# Replacing side chains on a minibinder for a RelE/ParE family toxin

The target is a type II toxin-antitoxin system RelE/ParE family toxin from a Chloroflexota bacterium, or possibly one domain of it.

Target sequence: MRSIAARAARTTSTSSSERRFPQVVPSRLVLFLRETADVLRQLPPEPKRKVRAALAELQRNPDLGDPLERELTGMRRVRVGQLRIVYRISSAGIEVIAIGPRRSIYTTLEREARRAVGGR

Starting binder sequence: MSDEEFARRAKEALRRGDYEEFKRLMVSRGFSAEEVDRAIEISRDLGLLSGPRVYLVFERLAAEQ

Here is the predicted structure of the unmutated complex.
Amino acid sequence: MRSIAARAARTTSTSSSERRFPQVVPSRLVLFLRETADVLRQLPPEPKRKVRAALAELQRNPDLGDPLERELTGMRRVRVGQLRIVYRISSAGIEVIAIGPRRSIYTTLEREARRAVGGR
Amino acid sequence: MSDEEFARRAKEALRRGDYEEFKRLMVSRGFSAEEVDRAIEISRDLGLLSGPRVYLVFERLAAEQ
């Protein structure tokens, strides 16, 4: 097993045009990397509250974020003020890949992706 | 088992402290027992398992061990 995301992200939508709506919104596990959990824990109270609210919304609506491309294909992002949450949907839940400022979060992730592929 | 039923049972196992059942469920979704053991340890150390939490913290992605 190479990574949490090694299993292909499942297509999240199938026909949902049935007339009945569930009364209970599904709630998925939220899976963090240790580094990312530390970022969340160290946020000031106001941004922390907003990030936690966004995570709760992702548990109800995993497709809320925009898909990413190139080296980050398969991941999605949502905006939370000046922060971004980068995540992936898997059969185990919502995998939170990174939380951080817009200016730096993609550079860091793209660098890690290049290093893994480059093999220098 | 469906993704909804998996999530429900996994959260229930964590809520009651049944880490063996939780590990079994996670292994059925393709995690190694070692990955899950580490995640439980890390999550407990961070105080994320001291209640009915649904957050789980893993050491690293792409770890080959």

Nothing here has been measured: every structure and every effect on binding is a model's prediction.

## The binder's strand and its flanking loops

Q: Suppose we introduce Y to F at position 55 and F to I at position 58. What happens to binding?

A: It is predicted to decrease. Binder Y55, just before the strand, rests on target V30 and F32. Binder F58, within the strand, touches target I4 and L31 and pairs its backbone with F32 and R34. The variant cannot be placed reliably, so the lost hydroxyl and the lost ring are both suspects. The starting design remains the incumbent, our best so far.

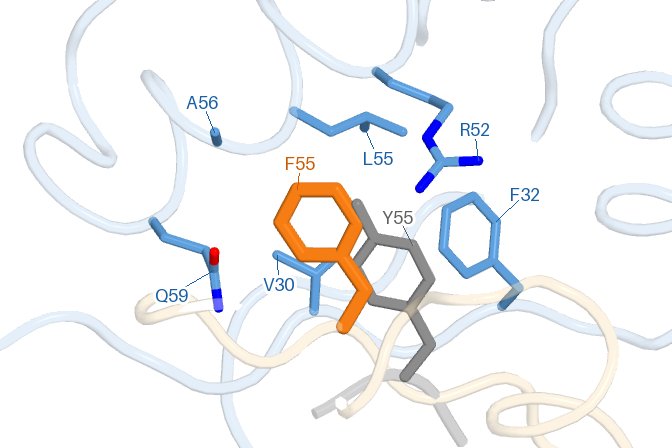
Y to F at position 55 near target V30 and F32, with the old side chain gray, the new one orange and target residues blue. These views use one predicted model apiece and draw its polar contacts as dashes; some don't hold up in repeat predictions, and the text doesn't count them.

Q: How would R to N at position 29 and R to V at position 60 change the interaction?

A: They are predicted to weaken it greatly, and the incumbent stays. Binder R29, in the second helix, hydrogen-bonds to the backbone of target S91, while binder R60, in a loop, only grazes target L33. Asparagine may be too short to make that bond, but with paired replacements and no dependable pose, this is a guess.

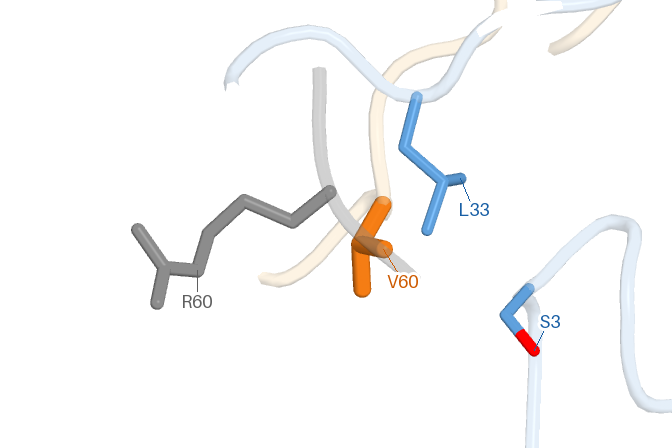
R to V at position 60, with target S3 and L33.

Q: With R to I at position 60 alone, would the binder hold on more firmly?

A: No, less firmly, the model says, and it finds no trustworthy pose. We keep the arginine, although its faint contact with target L33 does not explain the loss. Perhaps this loop position prefers a polar side chain to a hydrophobic one.

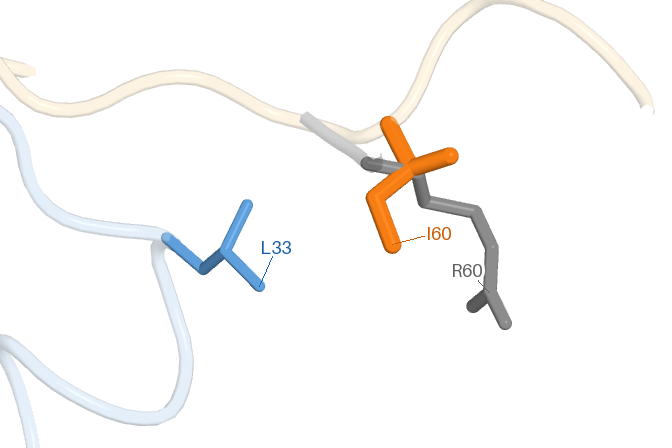
R to I at position 60, beside target L33.

Q: True or false: L to F at position 48 with L to I at position 56 makes a weaker binder.

A: False; predicted binding becomes far stronger, and this pair enters the incumbent. Binder L48, in a loop, has no lasting target contact, whereas F48 lies against A37 and R41 of a target helix. On the strand, I56 keeps leucine's backbone bonds to target V30 and F32 and its contact with L31, and adds L29.

The pose also shifts, bringing binder A7 against target R28, and binder F22 and M26 against target L29. Burying more nonpolar surface plausibly helps, and branched isoleucine suits a strand, but we cannot divide the credit.

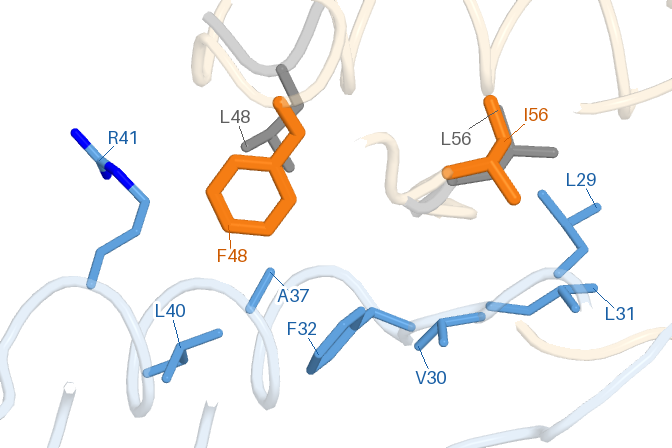
L to I at position 56 and L to F at position 48, with target L29, L31, A37 and R41.

Q: Next come R to Y at position 53 and R to F at position 60. What happens to binding?

A: Predicted binding drops, so neither is kept. Binder R53 lies against target R52, positive beside positive; tyrosine removes that pairing and touches target A56 instead. Binder F60 makes fuller contact with target L33. Both changes look attractive, yet binder K11 loses its hydrogen bond to the backbone of target S27. That loss, or another hydrophobic residue at 60, may outweigh them.

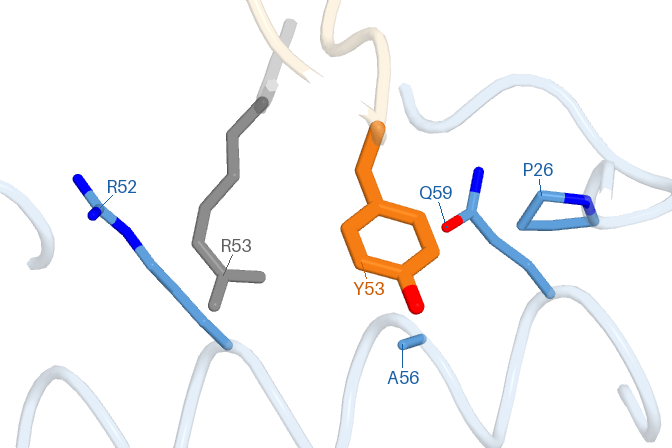
R to Y at position 53, near target R52, A56 and Q59.

Q: How would V to H at position 57 affect the interaction?

A: It would weaken it sharply, by prediction, so valine stays. Binder V57 sits on the strand against target F32, R34 and A37. Histidine gives no reliable pose, probably because a larger, polar ring fits badly where a compact hydrophobic side chain nestles.

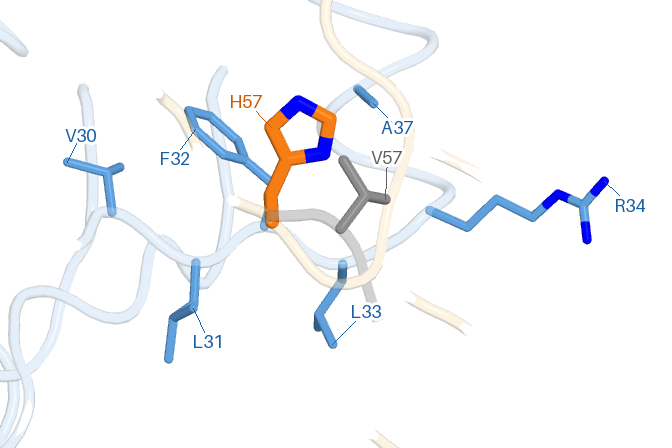
V to H at position 57, with target F32, R34 and A37.

## The binder's helices and loops

Q: Would F to L at position 6, with Y to F at position 55, give a firmer hold?

A: No, the modelled hold is much looser, and the incumbent stands. Binder F6, in the first helix, touches target A92, and binder Y55 covers target V30 and F32. The variant's placement is too uncertain to show which replacement does the harm.

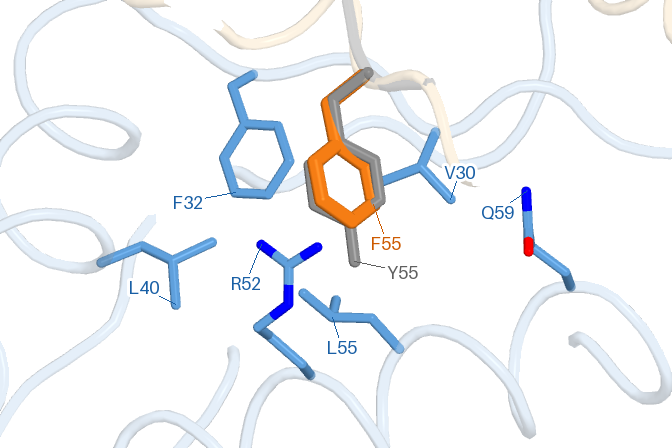
Y to F at position 55, with target V30, F32 and L40.

Q: True or false: I to M at position 42 with Y to F at position 55 weakens binding.

A: True; it is predicted to be far weaker, and both are dropped. Binder M42, in the third helix, touches target R34 just as isoleucine does, and binder F55 still meets target V30 and F32. The contacts leave this large loss unexplained.

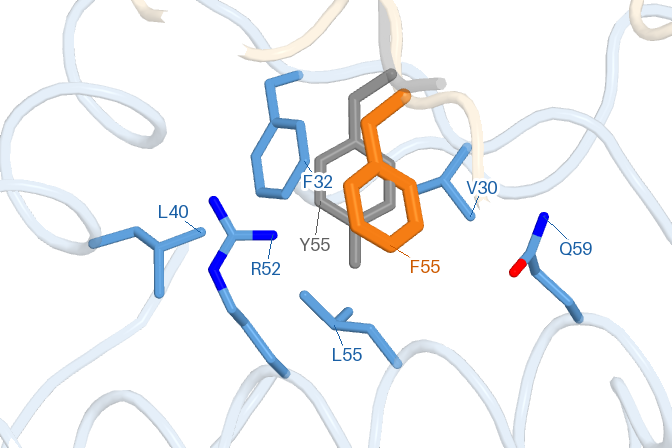
Y to F at position 55, among target V30, F32, R52 and L55.

Q: Suppose we make F to I at position 31 and R to E at position 53. What does binding do?

A: It is predicted to stay about level, so the incumbent is unchanged. Binder F31, in a loop, rests on target L31 and A92, which isoleucine hardly reaches. Binder E53 ends the like-charge pairing with target R52 and hydrogen-bonds to target Q59.

Binder D3 gains a salt bridge to target R28. Binder K11 gives up its bond to the target's S27 backbone for bonds to the R28 backbone and Q59. The polar gains may simply offset the lost packing.

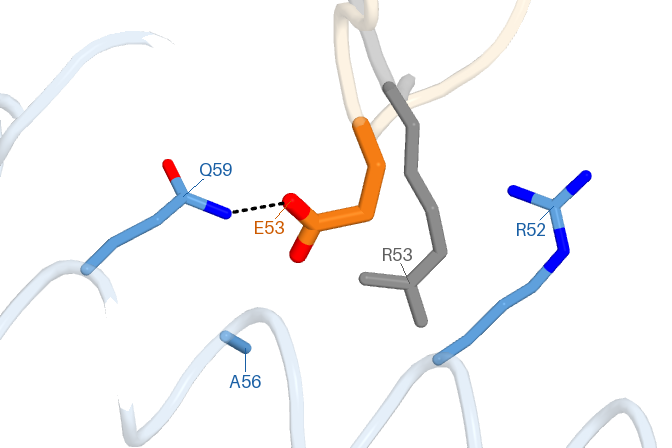
R to E at position 53, with target R52, A56 and Q59.

Q: How would Y to F at position 55 and L to I at position 61 alter the interaction?

A: They are expected to weaken it, and neither carries forward. Binder F55 retains target V30 and F32, but binder I61, in the loop after the strand, loses leucine's contact with target L33. Binder I42 also parts from target R34. Every step with F55 has fared poorly, which hints that the hydroxyl matters, though that replacement never appears alone.

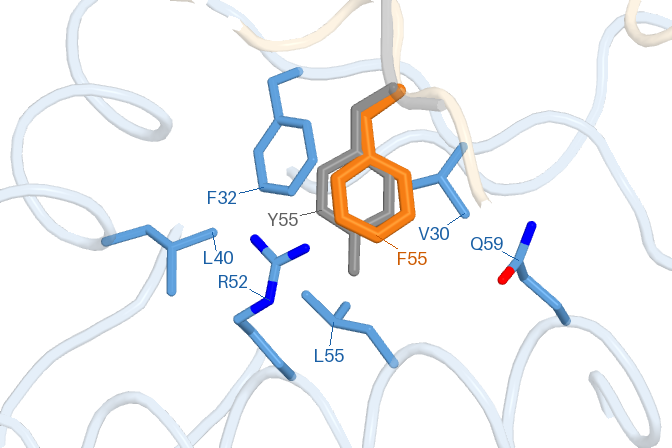
Y to F at position 55, beside target V30 and F32.

## Along the target's L29 to L33 stretch

Q: With I to F at position 56, would the binder grip more firmly?

A: No, far less firmly in the prediction, so isoleucine stays. Binder F56 keeps the backbone bonds to target V30 and F32 and still touches L31, but loses L29. Binder F22 also leaves target L29, binder F31 leaves target L31, and binder K11 loses a hydrogen bond to target S27.

New contacts, binder F6 with target L29 and binder Y55 with target L40, do not make up for it. The ring seems too bulky, disturbing the packing around it.

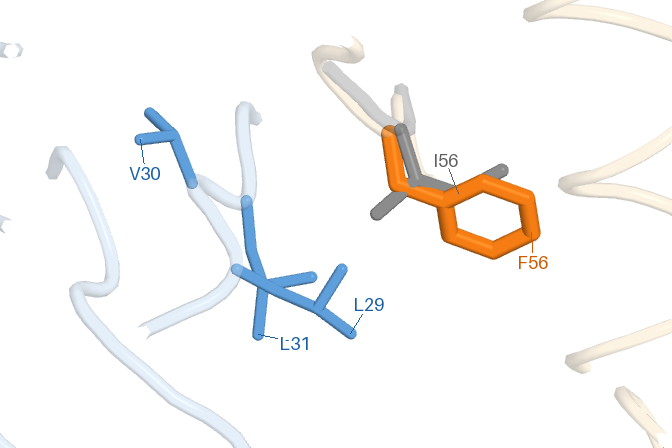
I to F at position 56, against target L29, V30 and L31.

Q: True or false: I to F at position 56 with F to W at position 58 makes binding weaker.

A: True; the model expects a steep fall, and we keep the incumbent. Binder I56 and F58 both lean on target L31 and pair their backbones with the target's strand. Enlarging both leaves no credible pose, perhaps through crowding. Since F56 is already costly alone, we learn little about tryptophan.

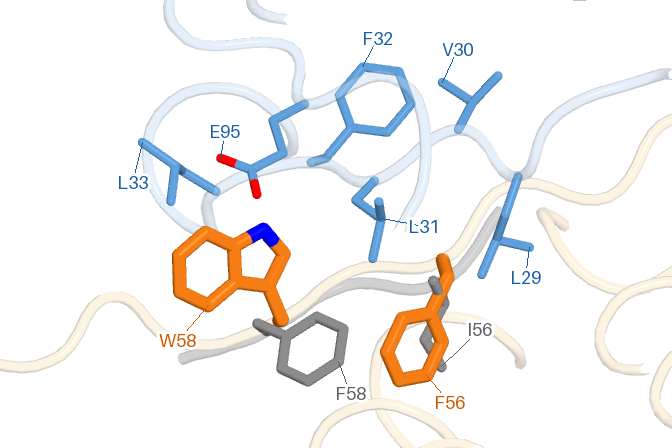
F to W at position 58 and I to F at position 56, with target L29, L31 and F32.

Q: Now take M to S at position 26 and L to E at position 61. What happens to binding?

A: It decreases markedly in the model, and both are discarded. Binder M26, in the second helix, touches target L29, and binder L61 touches target L33; neither polar substitute holds a stable contact. Binder K11 and R29 also lose their bonds to the backbone of target S27 and S91.

Binder D3 now touches target S91, binder E4 forms a salt bridge with target R28, and the backbone of binder L46 bonds to target R41. These apparently cannot repay the lost hydrophobic packing and hydrogen bonds.

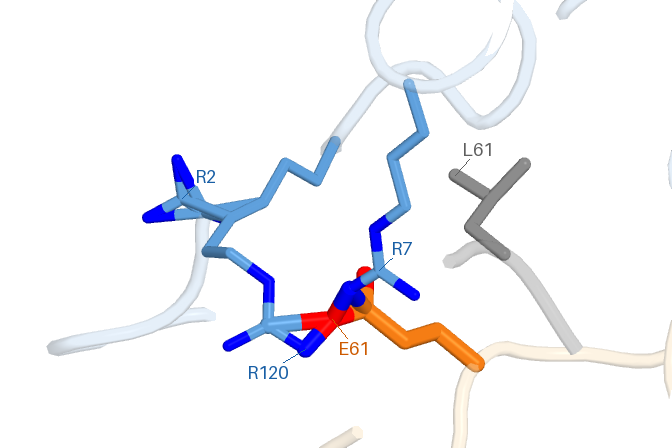
L to E at position 61, with the old binder laid onto the new pose and target R2, R7 and R120 drawn.

Q: How would L to F at position 61 change the interaction?

A: It would strengthen it, the model predicts, and F61 joins the incumbent. Leucine reaches only target L33. Phenylalanine spreads over target L31, F32 and L33 and on to E95, V96 and I97 of another strand. This replacement comes alone, so it earns the credit, most likely because its broad ring covers a largely hydrophobic patch that leucine, isoleucine and glutamate do not.

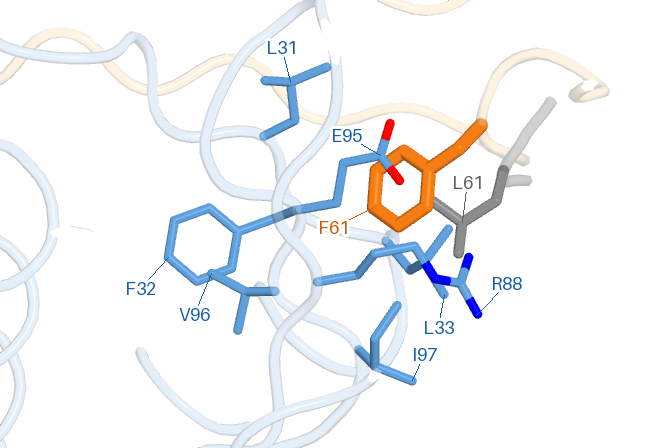
L to F at position 61, among target L31, F32, L33, E95, V96 and I97.

## The binder's first helix

Q: Would K to Y at position 11, with I to T at position 42, make the hold firmer?

A: Yes, firmer by prediction, and both enter the incumbent. Binder K11 hydrogen-bonds to target S27 and touches L29; tyrosine trades those bonds for packing across target S27, R28, L29 and Q59. Binder T42 only brushes target R34, which isoleucine contacts properly.

Binder D3, R8 and R53 gain contact with target S91, P26 and A56, respectively. Binder R29 packs less against target S91, and binder F31 leaves target L31 and A92. Tyrosine's wider footprint is a tempting explanation, but no step separates it from T42.

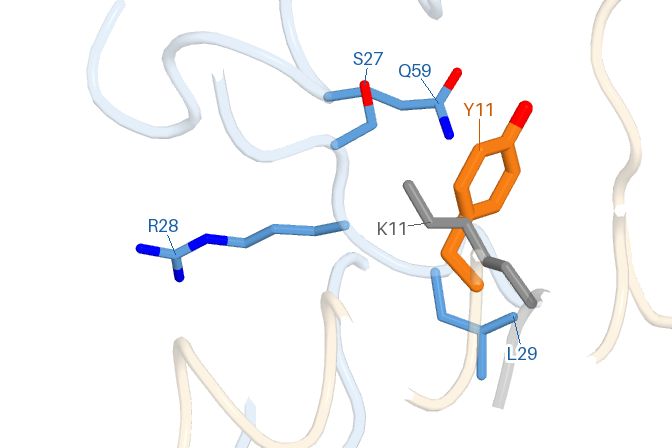
K to Y at position 11, with target S27, R28, L29 and Q59.

Q: True or false: F to M at position 6 makes a weaker binder.

A: False; predicted binding barely shifts, and the incumbent keeps F6. Methionine loses the ring's contact with target A92 and finds no steady substitute, suggesting that this contact contributes little in the present design.

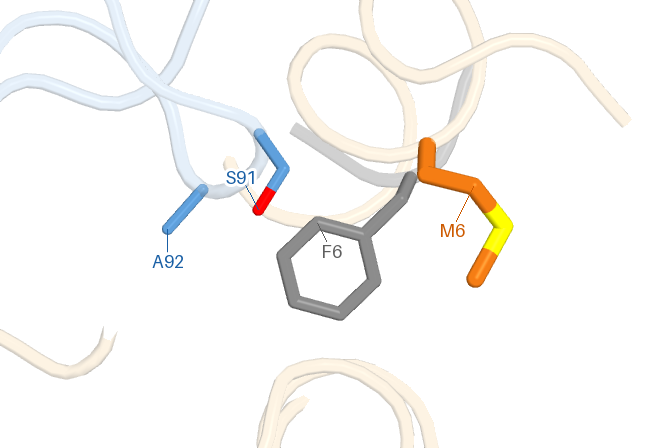
F to M at position 6, near target S91 and A92.

## What this target wants

The best design carries Y11, T42, F48, I56 and F61. It has a confidently modelled interface and is predicted to bind far better than the starting design.

Final binder sequence: MSDEEFARRAYEALRRGDYEEFKRLMVSRGFSAEEVDRAIETSRDLGFLSGPRVYIVFERFAAEQ

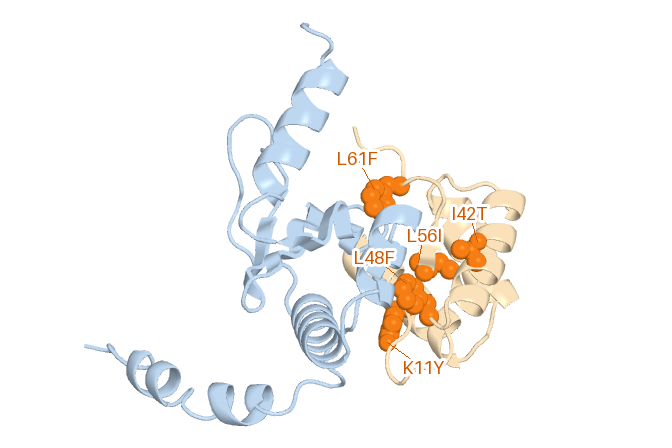
The whole final complex, with the target pale blue, the binder pale orange and side chains that differ from the start as orange spheres.

The predictions favor a binder strand that pairs its backbone with target V30 and F32 and carries closely fitting hydrophobic side chains. Binder position 56 suits isoleucine against target L29 and L31, position 57 suits compact valine against target F32, R34 and A37, and position 58 keeps phenylalanine on target L31. Binder F22 and M26 add cover for target L29.

Around that core, the predictions favor aromatic rings. The clearest case is binder F61, spanning target L31 to L33, E95 and I97. Binder F48 on the target's A37 to R41 helix and binder Y11 on its S27 to L29 loop each arrive with a partner, so their individual worth is less certain. At the edges, binder E4 forms a salt bridge with target R28, and binder R29 bonds to the backbone of target S91.

The predictions argue against a bulky ring at binder position 56, histidine at 57 and hydrophobic replacements for binder R60. More tentatively, they discourage removing the hydroxyl of binder Y55 or putting polar side chains at 26 and 61.